Biochemist: The target is the head-to-tail stopper: MSSRTISVPDIASESPLYEQSKKWLAENGIDENRVPLESVIVVTDESITYERIVLDENGVPVIGNGQYIQRESVTIPKLSAPETFGL

The starting nanobody, numbered sequentially along its chain, is: QVQLQESGGGVVGPGGSLRLACAFSGRLYSIDLMAWFRQTPGEERDFVAAILLSDGRTSYGDFVEGRFTITRDNAKNTVNLQMNFLKPEDTADYYCAAIDPRRDRYGFEYWGQGTQVTVSS

Structure prediction before any mutation:
């Protein structure tokens, strides 16, 4: 099994890869607005595992114990390879 | 930089009302989530209420039980907390906080200095 890691660059870094990251996430059905910036995304031959912001029933980020926004790990089928977007 | 300043705290009797305001300034382009927290000495901060600046959707801590309402005024760069039916248990320092939810590696990034609410019998 082969795997690699990718991260969504911070918008403030002005990385040219930010727009390619958005396109790649969208091709895999991932809402980029729920993906923490610079978080680690693990890509295998068949899957993508990423962290996403947990939303409550009103679509507001859930604030967990203390002052932290809750995240959850999600694994989905890979529909499009990151290399297709130069990632 | 983002600066937050709370106001509107004070002393009120049980069952009374207070309206807190949080004025914010600075570069807010990526900030979307504003929240109120409260803290009593020796305890961790409790989440009170949150609002998304982009569309106004809200969330509340369980202890609020419909007594508080968070609102926004994007034209005035303020977020407000209307607190009704106050109980002695609501006595605390109340803090306004702000974050871009996608940058939450260290918790809420920006905090005001706090405003004291005292509910005395």
């Amino acid at each position: 099994m082969s795997s690699r890691t990718i991260s969504v660059p911070d918008i403030a870094s002005e990385s040219p890869l930010y727009e390619q990251s958005k396109k790649w996430l969208a091709e895999n059905g991932i809402d980029e607005n729920r993906v923490p910036l610079e978080s680690v995304i693990v890509v295998t031959d068949e899957s993508i595992t990423y962290e996403r912001i947990v939303l409550d029933e009103n679509g507001v980020p859930v604030i967990g114990n203390g002052q932290y926004i809750q995240r959850e790990s999600v694994t989905i089928p890979k529909l499009s390879a990151p290399e297709t977007f130069g990632l | 930089q983002v600066q937050l300043q709370e106001s509107g705290g004070g002393v009120v009797g049980p069952g009374g009302s207070l309206r807190l305001a949080c004025a914010f300034s600075g570069r807010l382009y990526s900030i979307d989530l504003m929240a109120w927290f409260r803290q009593t000495p020796g305890e961790e901060r409790d989440f009170v209420a949150a609002i998304l600046l982009s569309d106004g959707r809200t969330s509340y801590g369980d202890f609020v039980e419909g007594r508080f309402t968070i609102t926004r005024d994007n034209a005035k760069n303020t977020v407000n907390l209307q607190m009704n039916f106050l109980k002695p248990e609501d006595t605390a320092d109340y803090y306004c906080a702000a974050i871009d939810p996608r940058r939450d590696r260290y918790g809420f990034e920006y905090w005001g200095q706090g405003t004291q609410v005292t509910v005395s019998s």

Structural biologist: All structures and binding effects here are computed predictions, with no experimental measurements behind them.

Biochemist: What happens with binder changes Leu52 to Arg, Ser59 to Thr, Pro101 to Thr and Gly107 to Tyr?

Structural biologist: Leu52 rests on target Val60 and Pro61, Ser59 hydrogen-bonds to target Asp56, Pro101 meets target Pro61 and Ile69, and Gly107 grazes the surface. The mutant ranks far below the start, with no reliable placement. Making nonpolar contacts polar may contribute.

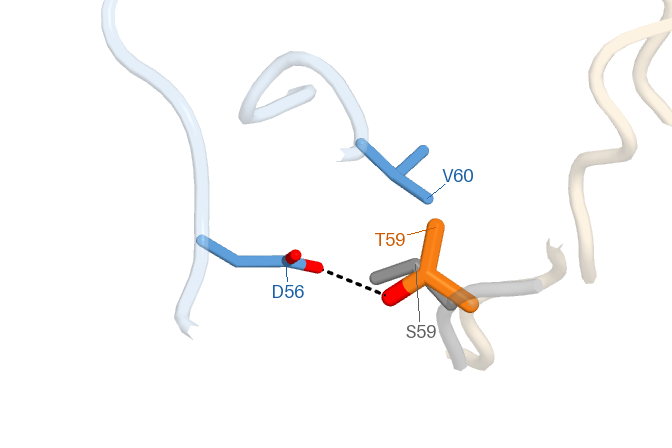
Ser59 to Thr near target Asp56 and Val60, with the old side chain gray, the new orange and the target blue. The close-ups each come from a single predicted structure, whose polar contacts are dashed; the description keeps to bonds found in a majority of the models.

Biochemist: And Arg57 to His, Ser59 to Pro, Arg102 to Ile and Phe108 to Ile?

Structural biologist: The originals hydrogen-bond to target Asn58, Asp56, Tyr18 and Gln67, respectively. The predicted loss is large. The replacements still touch the target, but those bonds disappear, a likely cost.

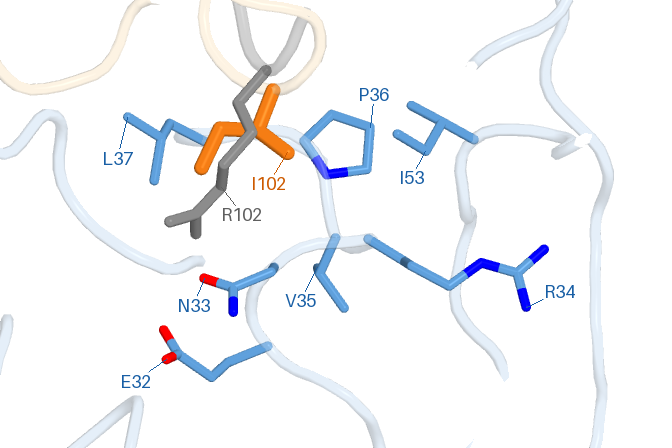
Arg102 to Ile near target Val35, Pro36 and Leu37.

Biochemist: What about Arg102 to Ser, Asp104 to Glu and Phe108 to His?

Structural biologist: These residues contact target Leu37, Ile69 and Ile63, respectively. The calculation strongly disfavors the mutant. Its position is uncertain, so contacts cannot explain why.

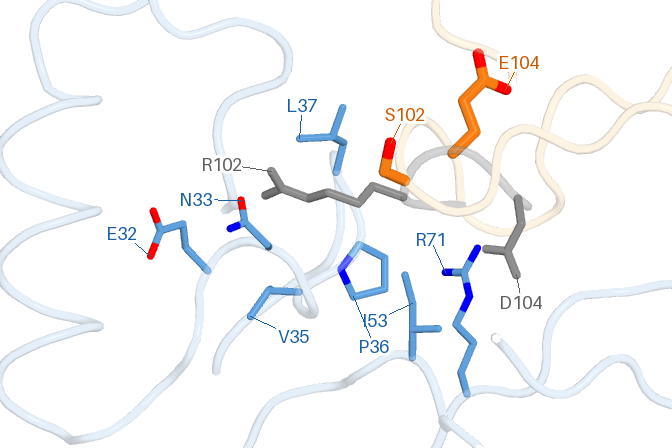
Arg102 to Ser and Asp104 to Glu near target Leu37 and Arg71.

Biochemist: Suppose Leu33 to His, Arg57 to Pro and Arg102 to Lys?

Structural biologist: Leu33 covers target Pro61 and Ile69, while both arginines make hydrogen bonds. This underperforms badly in silico, without a dependable pose. Keeping the charge at 102 is evidently insufficient in this combination.

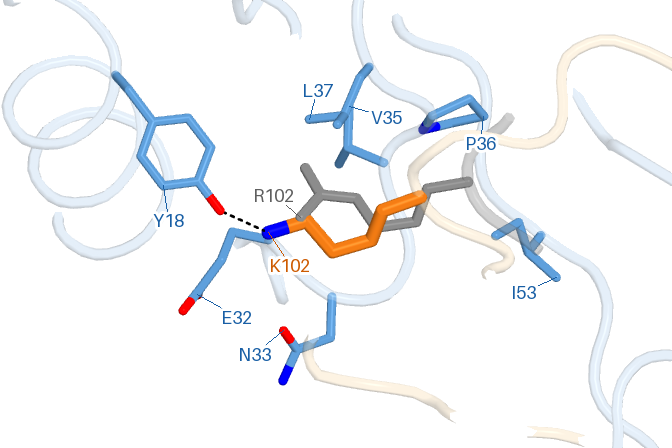
Arg102 to Lys near target Tyr18, Asn33 and Leu37.

Biochemist: How do Ala35 to Trp, Arg102 to Val and Arg103 to Phe fare?

Structural biologist: Ala35 skims target Ile63, Arg102 bonds to target Leu37, and Arg103 forms a salt bridge with target Asp10. The mutant ranks far lower. Trp35 and Phe103 find nonpolar contacts, but the binder shifts, Val102 nearly disengages, and binder Phe37 and Phe108 leave target Ile63, perhaps crowded out by tryptophan.

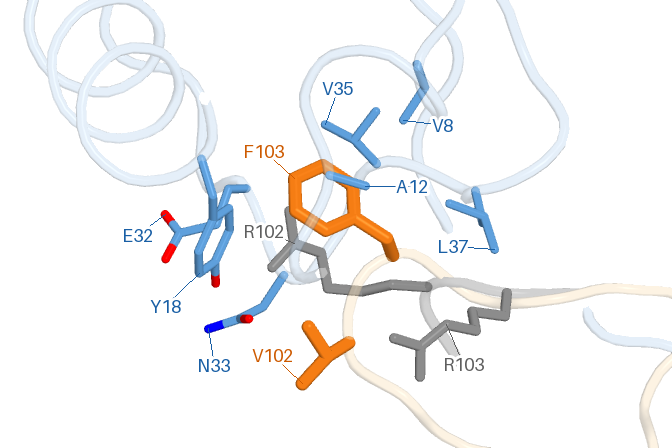
Arg103 to Phe and Arg102 to Val near target Tyr18 and Leu37, with the old binder overlaid on the new pose.

Biochemist: And Pro101 to Val with Tyr106 to Asp?

Structural biologist: Pro101 lies against target Pro61 and Ile69; Tyr106 brushes target Gln67 and Tyr68. The pair gives a predicted gain and becomes the running best. Val101 adds target Ile53 and Asp106 stays peripheral, though binder Arg105 loses its salt bridge to target Glu38. Branched valine may fill the hydrophobic patch better, but neither change is isolated.

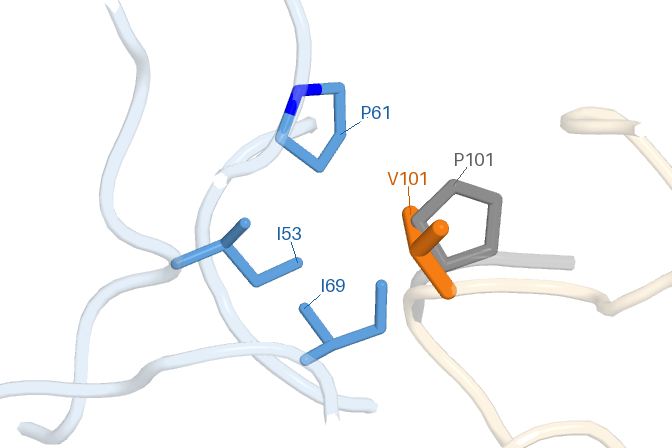
Pro101 to Val near target Ile53, Pro61 and Ile69.

Biochemist: From there, Arg102 to Pro, Asp106 to Leu and Phe108 to Leu?

Structural biologist: Arg102 here also bonds to the target backbone at Glu32 and Val35, Asp106 is marginal, and Phe108 covers target Ile63 and Gln67. A large predicted loss follows. The pose moves, Leu106 and Leu108 hardly engage, and proline cannot supply arginine's side-chain hydrogen bonds, which probably matters.

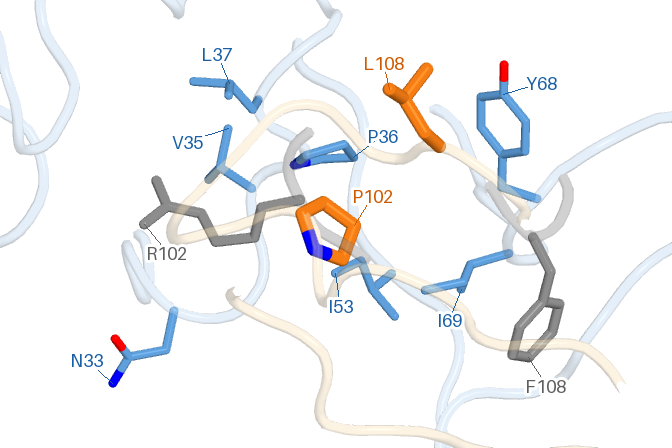
Arg102 to Pro and Phe108 to Leu near target Leu37, Ile53 and Tyr68.

Biochemist: What about Val101 to Ala, Arg105 to Pro and Asp106 to Glu?

Structural biologist: Val101 occupies its hydrophobic patch, Arg105 sits near the like-charged target Arg71, and Asp106 lies at the edge. The mutant ranks lower. Pro105 contacts Arg71, but binder Asp104 loses its backbone bond there, and Ala101 seems too short to fill the patch.

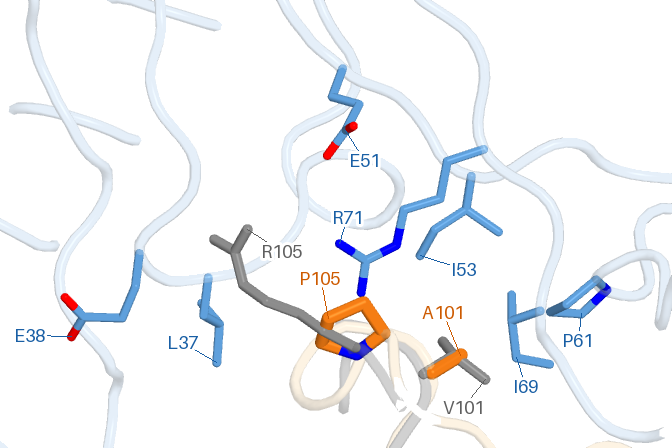
Val101 to Ala and Arg105 to Pro near target Ile53, Ile69 and Arg71.

Biochemist: And Arg102 to Tyr with Arg105 to Glu?

Structural biologist: Arg102 bonds to target Tyr18, Glu32 and Val35; Arg105 neighbors target Arg71. The calculation disfavors the pair. Tyr102 keeps only the backbone bond to target Leu37 among its hydrogen bonds, a sacrifice that may outweigh any relief of repulsion at 105.

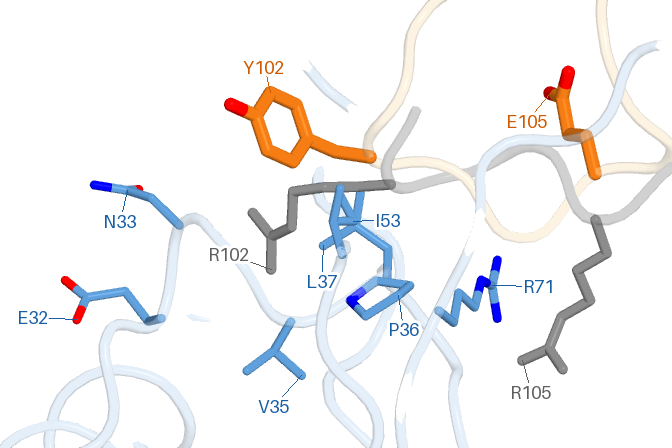
Arg102 to Tyr and Arg105 to Glu near target Asn33, Leu37 and Arg71.

Biochemist: Suppose Leu33 to Phe, Gly56 to Leu and Asp100 to Lys?

Structural biologist: Leu33 touches target Pro61; the others lack stable contacts. This outperforms the running best in silico and replaces it. Phe33 spans target Val60, Pro61, Ile63 and Ile69, although binder Thr58 and Ser59 lose hydrogen bonds. The broad ring plausibly suits this nonpolar surface, but its companions could contribute.

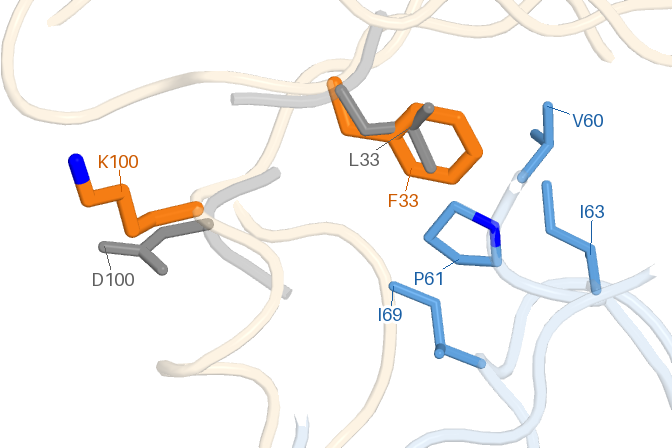
Leu33 to Phe and Asp100 to Lys, with target Val60, Pro61, Ile63 and Ile69.

Biochemist: How about Leu28 to Thr, Thr58 to Gln and Asp104 to Ser?

Structural biologist: Leu28 and Thr58 make little or no contact; Asp104 meets target Ile69 and Arg71. The ranking is essentially unchanged, so the running best stays. Ser104 retains Ile69 without the Arg71 bond, suggesting that bond is dispensable.

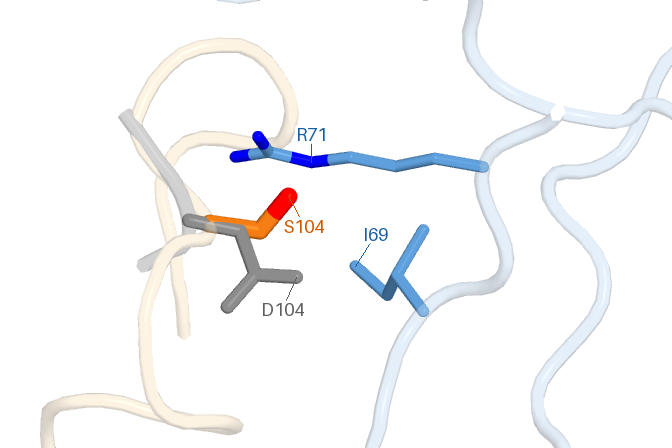
Asp104 to Ser near target Ile69 and Arg71.

Biochemist: And Leu56 to Gly, Ile99 to Thr, Asp104 to Ser and Glu109 to Ser?

Structural biologist: Ile99 and Asp104 lean on target Ile69; the others have no steady partner. The calculation favors this mutant, making it the running best. Ser104 makes a backbone hydrogen bond with target Glu38, while Thr99 recedes and bonds to target Tyr18 and Asp10 go. Less negative charge near Glu38 might help, but Ser104 also appears in the preceding neutral mutant, so the cause is unclear.

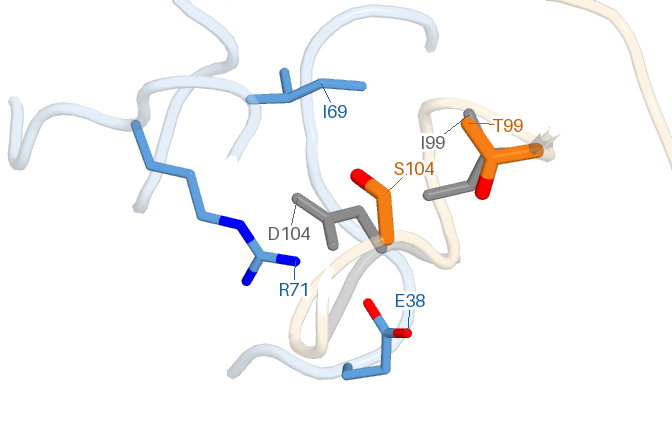
Asp104 to Ser and Ile99 to Thr near target Glu38, Ile69 and Arg71.

Biochemist: What of Val101 to Ile with Arg102 to His?

Structural biologist: Val101 contacts target Ile53, Pro61 and Ile69; Arg102 reaches the target backbone at Glu32 and Val35. The result is a predicted loss. Ile101 keeps the same partners, whereas His102 bonds to target Asn33 instead, making histidine's shorter reach the likelier cause.

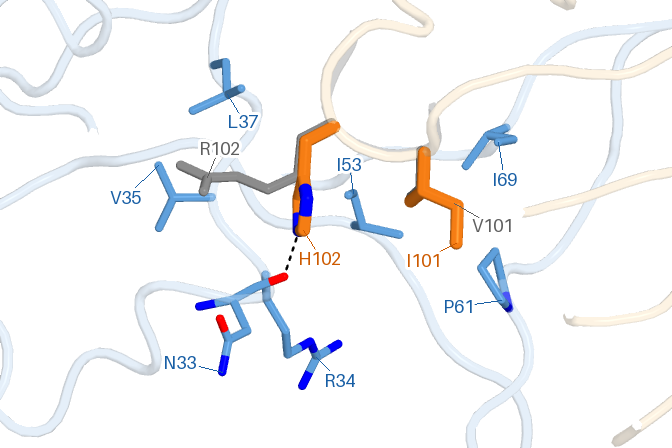
Arg102 to His and Val101 to Ile near target Asn33, Ile53 and Pro61.

Biochemist: Then Phe33 to His, Thr58 to Phe, Arg105 to Gly and Phe108 to Leu?

Structural biologist: Both phenylalanines touch target Ile63 and Ile69, Thr58 is peripheral, and Arg105 meets target Glu38 and Arg71. The mutant underperforms in silico. His33 and Leu108 both lose Ile69 and Gly105 scarcely makes contact, so thinner packing is a plausible reason.

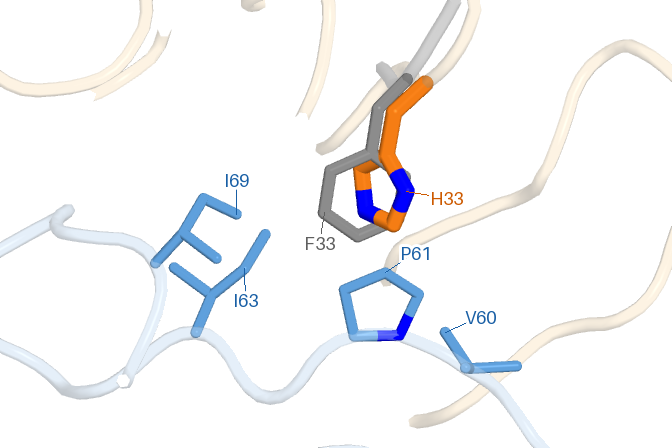
Phe33 to His near target Val60, Pro61, Ile63 and Ile69.

Biochemist: And Ala50 to Thr, Arg102 to Tyr, Arg103 to Tyr and Ser104 to Lys?

Structural biologist: Ala50 grazes target Ile63, both arginines contact target Leu37, and Ser104 bonds to target Glu38. This ranks far lower. New hydrogen bonds reach target Asp10 and Arg71, but apparently cannot offset losing arginine's bonds at 102 and Val101's contact with target Ile53.

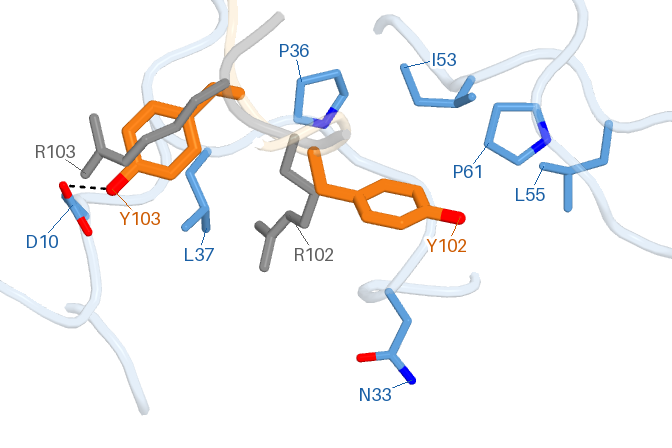
Arg102 to Tyr and Arg103 to Tyr near target Asp10, Leu37 and Ile53.

Biochemist: What about Ser59 to Asp, Val101 to Pro, Arg102 to His and Ser104 to Thr?

Structural biologist: Their target partners include Val60, Ile53, Leu37 and Glu38, respectively. The mutant is heavily disfavored by the calculation, and no trustworthy pose emerges. Disturbing the binder's CDR3 loop is only a guess at the cause.

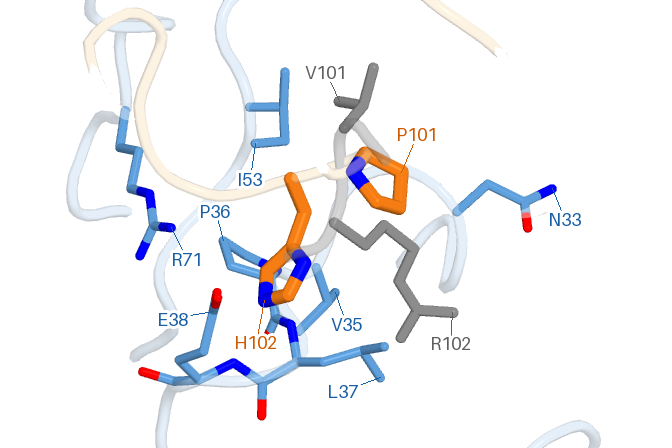
Arg102 to His and Val101 to Pro, overlaid on the earlier pose, near target Leu37 and Ile53.

Biochemist: Suppose Phe33 to Met with Arg103 to Asn?

Structural biologist: Phe33 spans its nonpolar surface and Arg103 rests on target Leu37. The prediction is about level, leaving the running best in place. Met33 keeps target Pro61 and Ile63, and Asn103 makes only glancing contact, suggesting some tolerance at both positions.

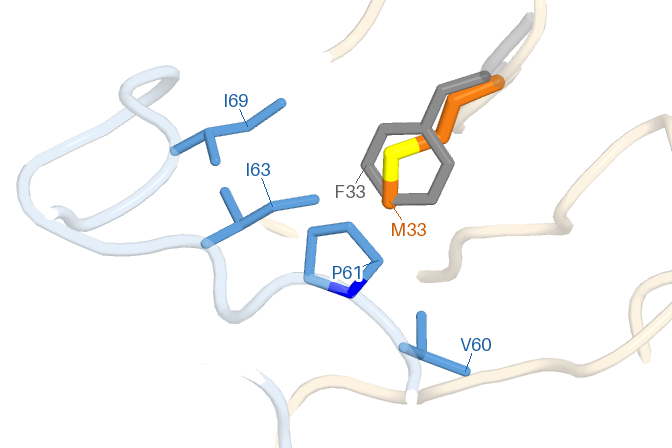
Phe33 to Met near target Pro61 and Ile63.

Biochemist: And Phe33 to Leu, Ala35 to Pro, Leu52 to Asn and Ser104 to Pro?

Structural biologist: Phe33 and Leu52 share target Val60 and Pro61, Ala35 skims target Ile63, and Ser104 bonds to target Glu38. The predicted loss is large. Leu33 covers less, Asn52 nearly lets go, and Pro104 drops the bond. Reduced packing and proline strain may outweigh hydrogen bonds regained by binder Thr58 and Ser59.

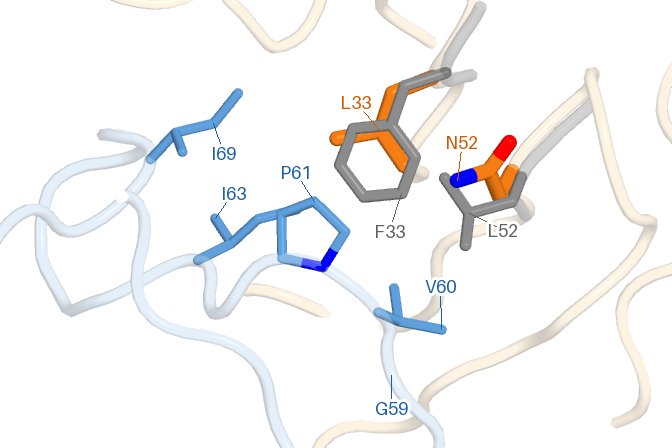
Phe33 to Leu and Leu52 to Asn near target Val60 and Pro61.

Biochemist: Which design ranks highest overall?

Structural biologist: The one carrying Leu33 to Phe, Ile99 to Thr, Asp100 to Lys, Pro101 to Val, Asp104 to Ser, Tyr106 to Asp and Glu109 to Ser. It ranks far above the start, with a confidently predicted interface: QVQLQESGGGVVGPGGSLRLACAFSGRLYSIDFMAWFRQTPGEERDFVAAILLSDGRTSYGDFVEGRFTITRDNAKNTVNLQMNFLKPEDTADYYCAATKVRRSRDGFSYWGQGTQVTVSS

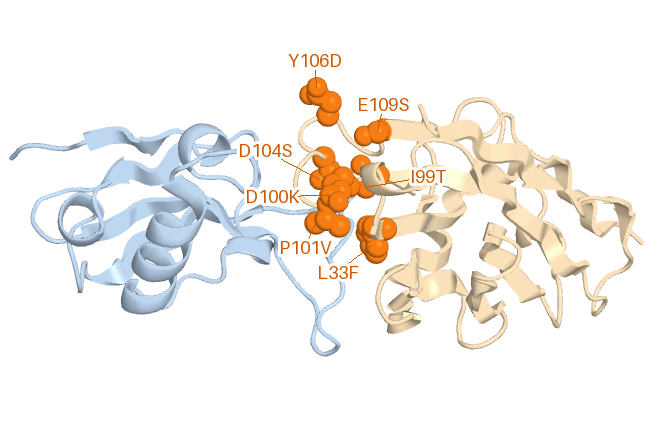
The final complex, with the target pale blue, the binder pale orange and changed side chains as orange spheres.

Biochemist: So what does this target want from a binder?

Structural biologist: The predictions favor hydrophobic cover over target Ile53, Val60, Pro61, Ile63 and Ile69. The binder supplies a large nonpolar residue at 33, phenylalanine or perhaps methionine, along with Leu52, branched Val101 and aromatic Phe108, backed by framework Phe37 and Phe47. They also favor Arg102, whose long side chain donates hydrogen bonds to the target backbone at Glu32 and Val35 while its own backbone pairs with target Leu37. Binder positions 103 and 104 appear more tolerant.

Every mutant replacing Arg102, Phe108 or Leu52 ranks lower, though always alongside other changes. The predictions therefore argue for keeping those residues and avoiding small or polar side chains at 33, 52 and 101, as well as new prolines in the interface.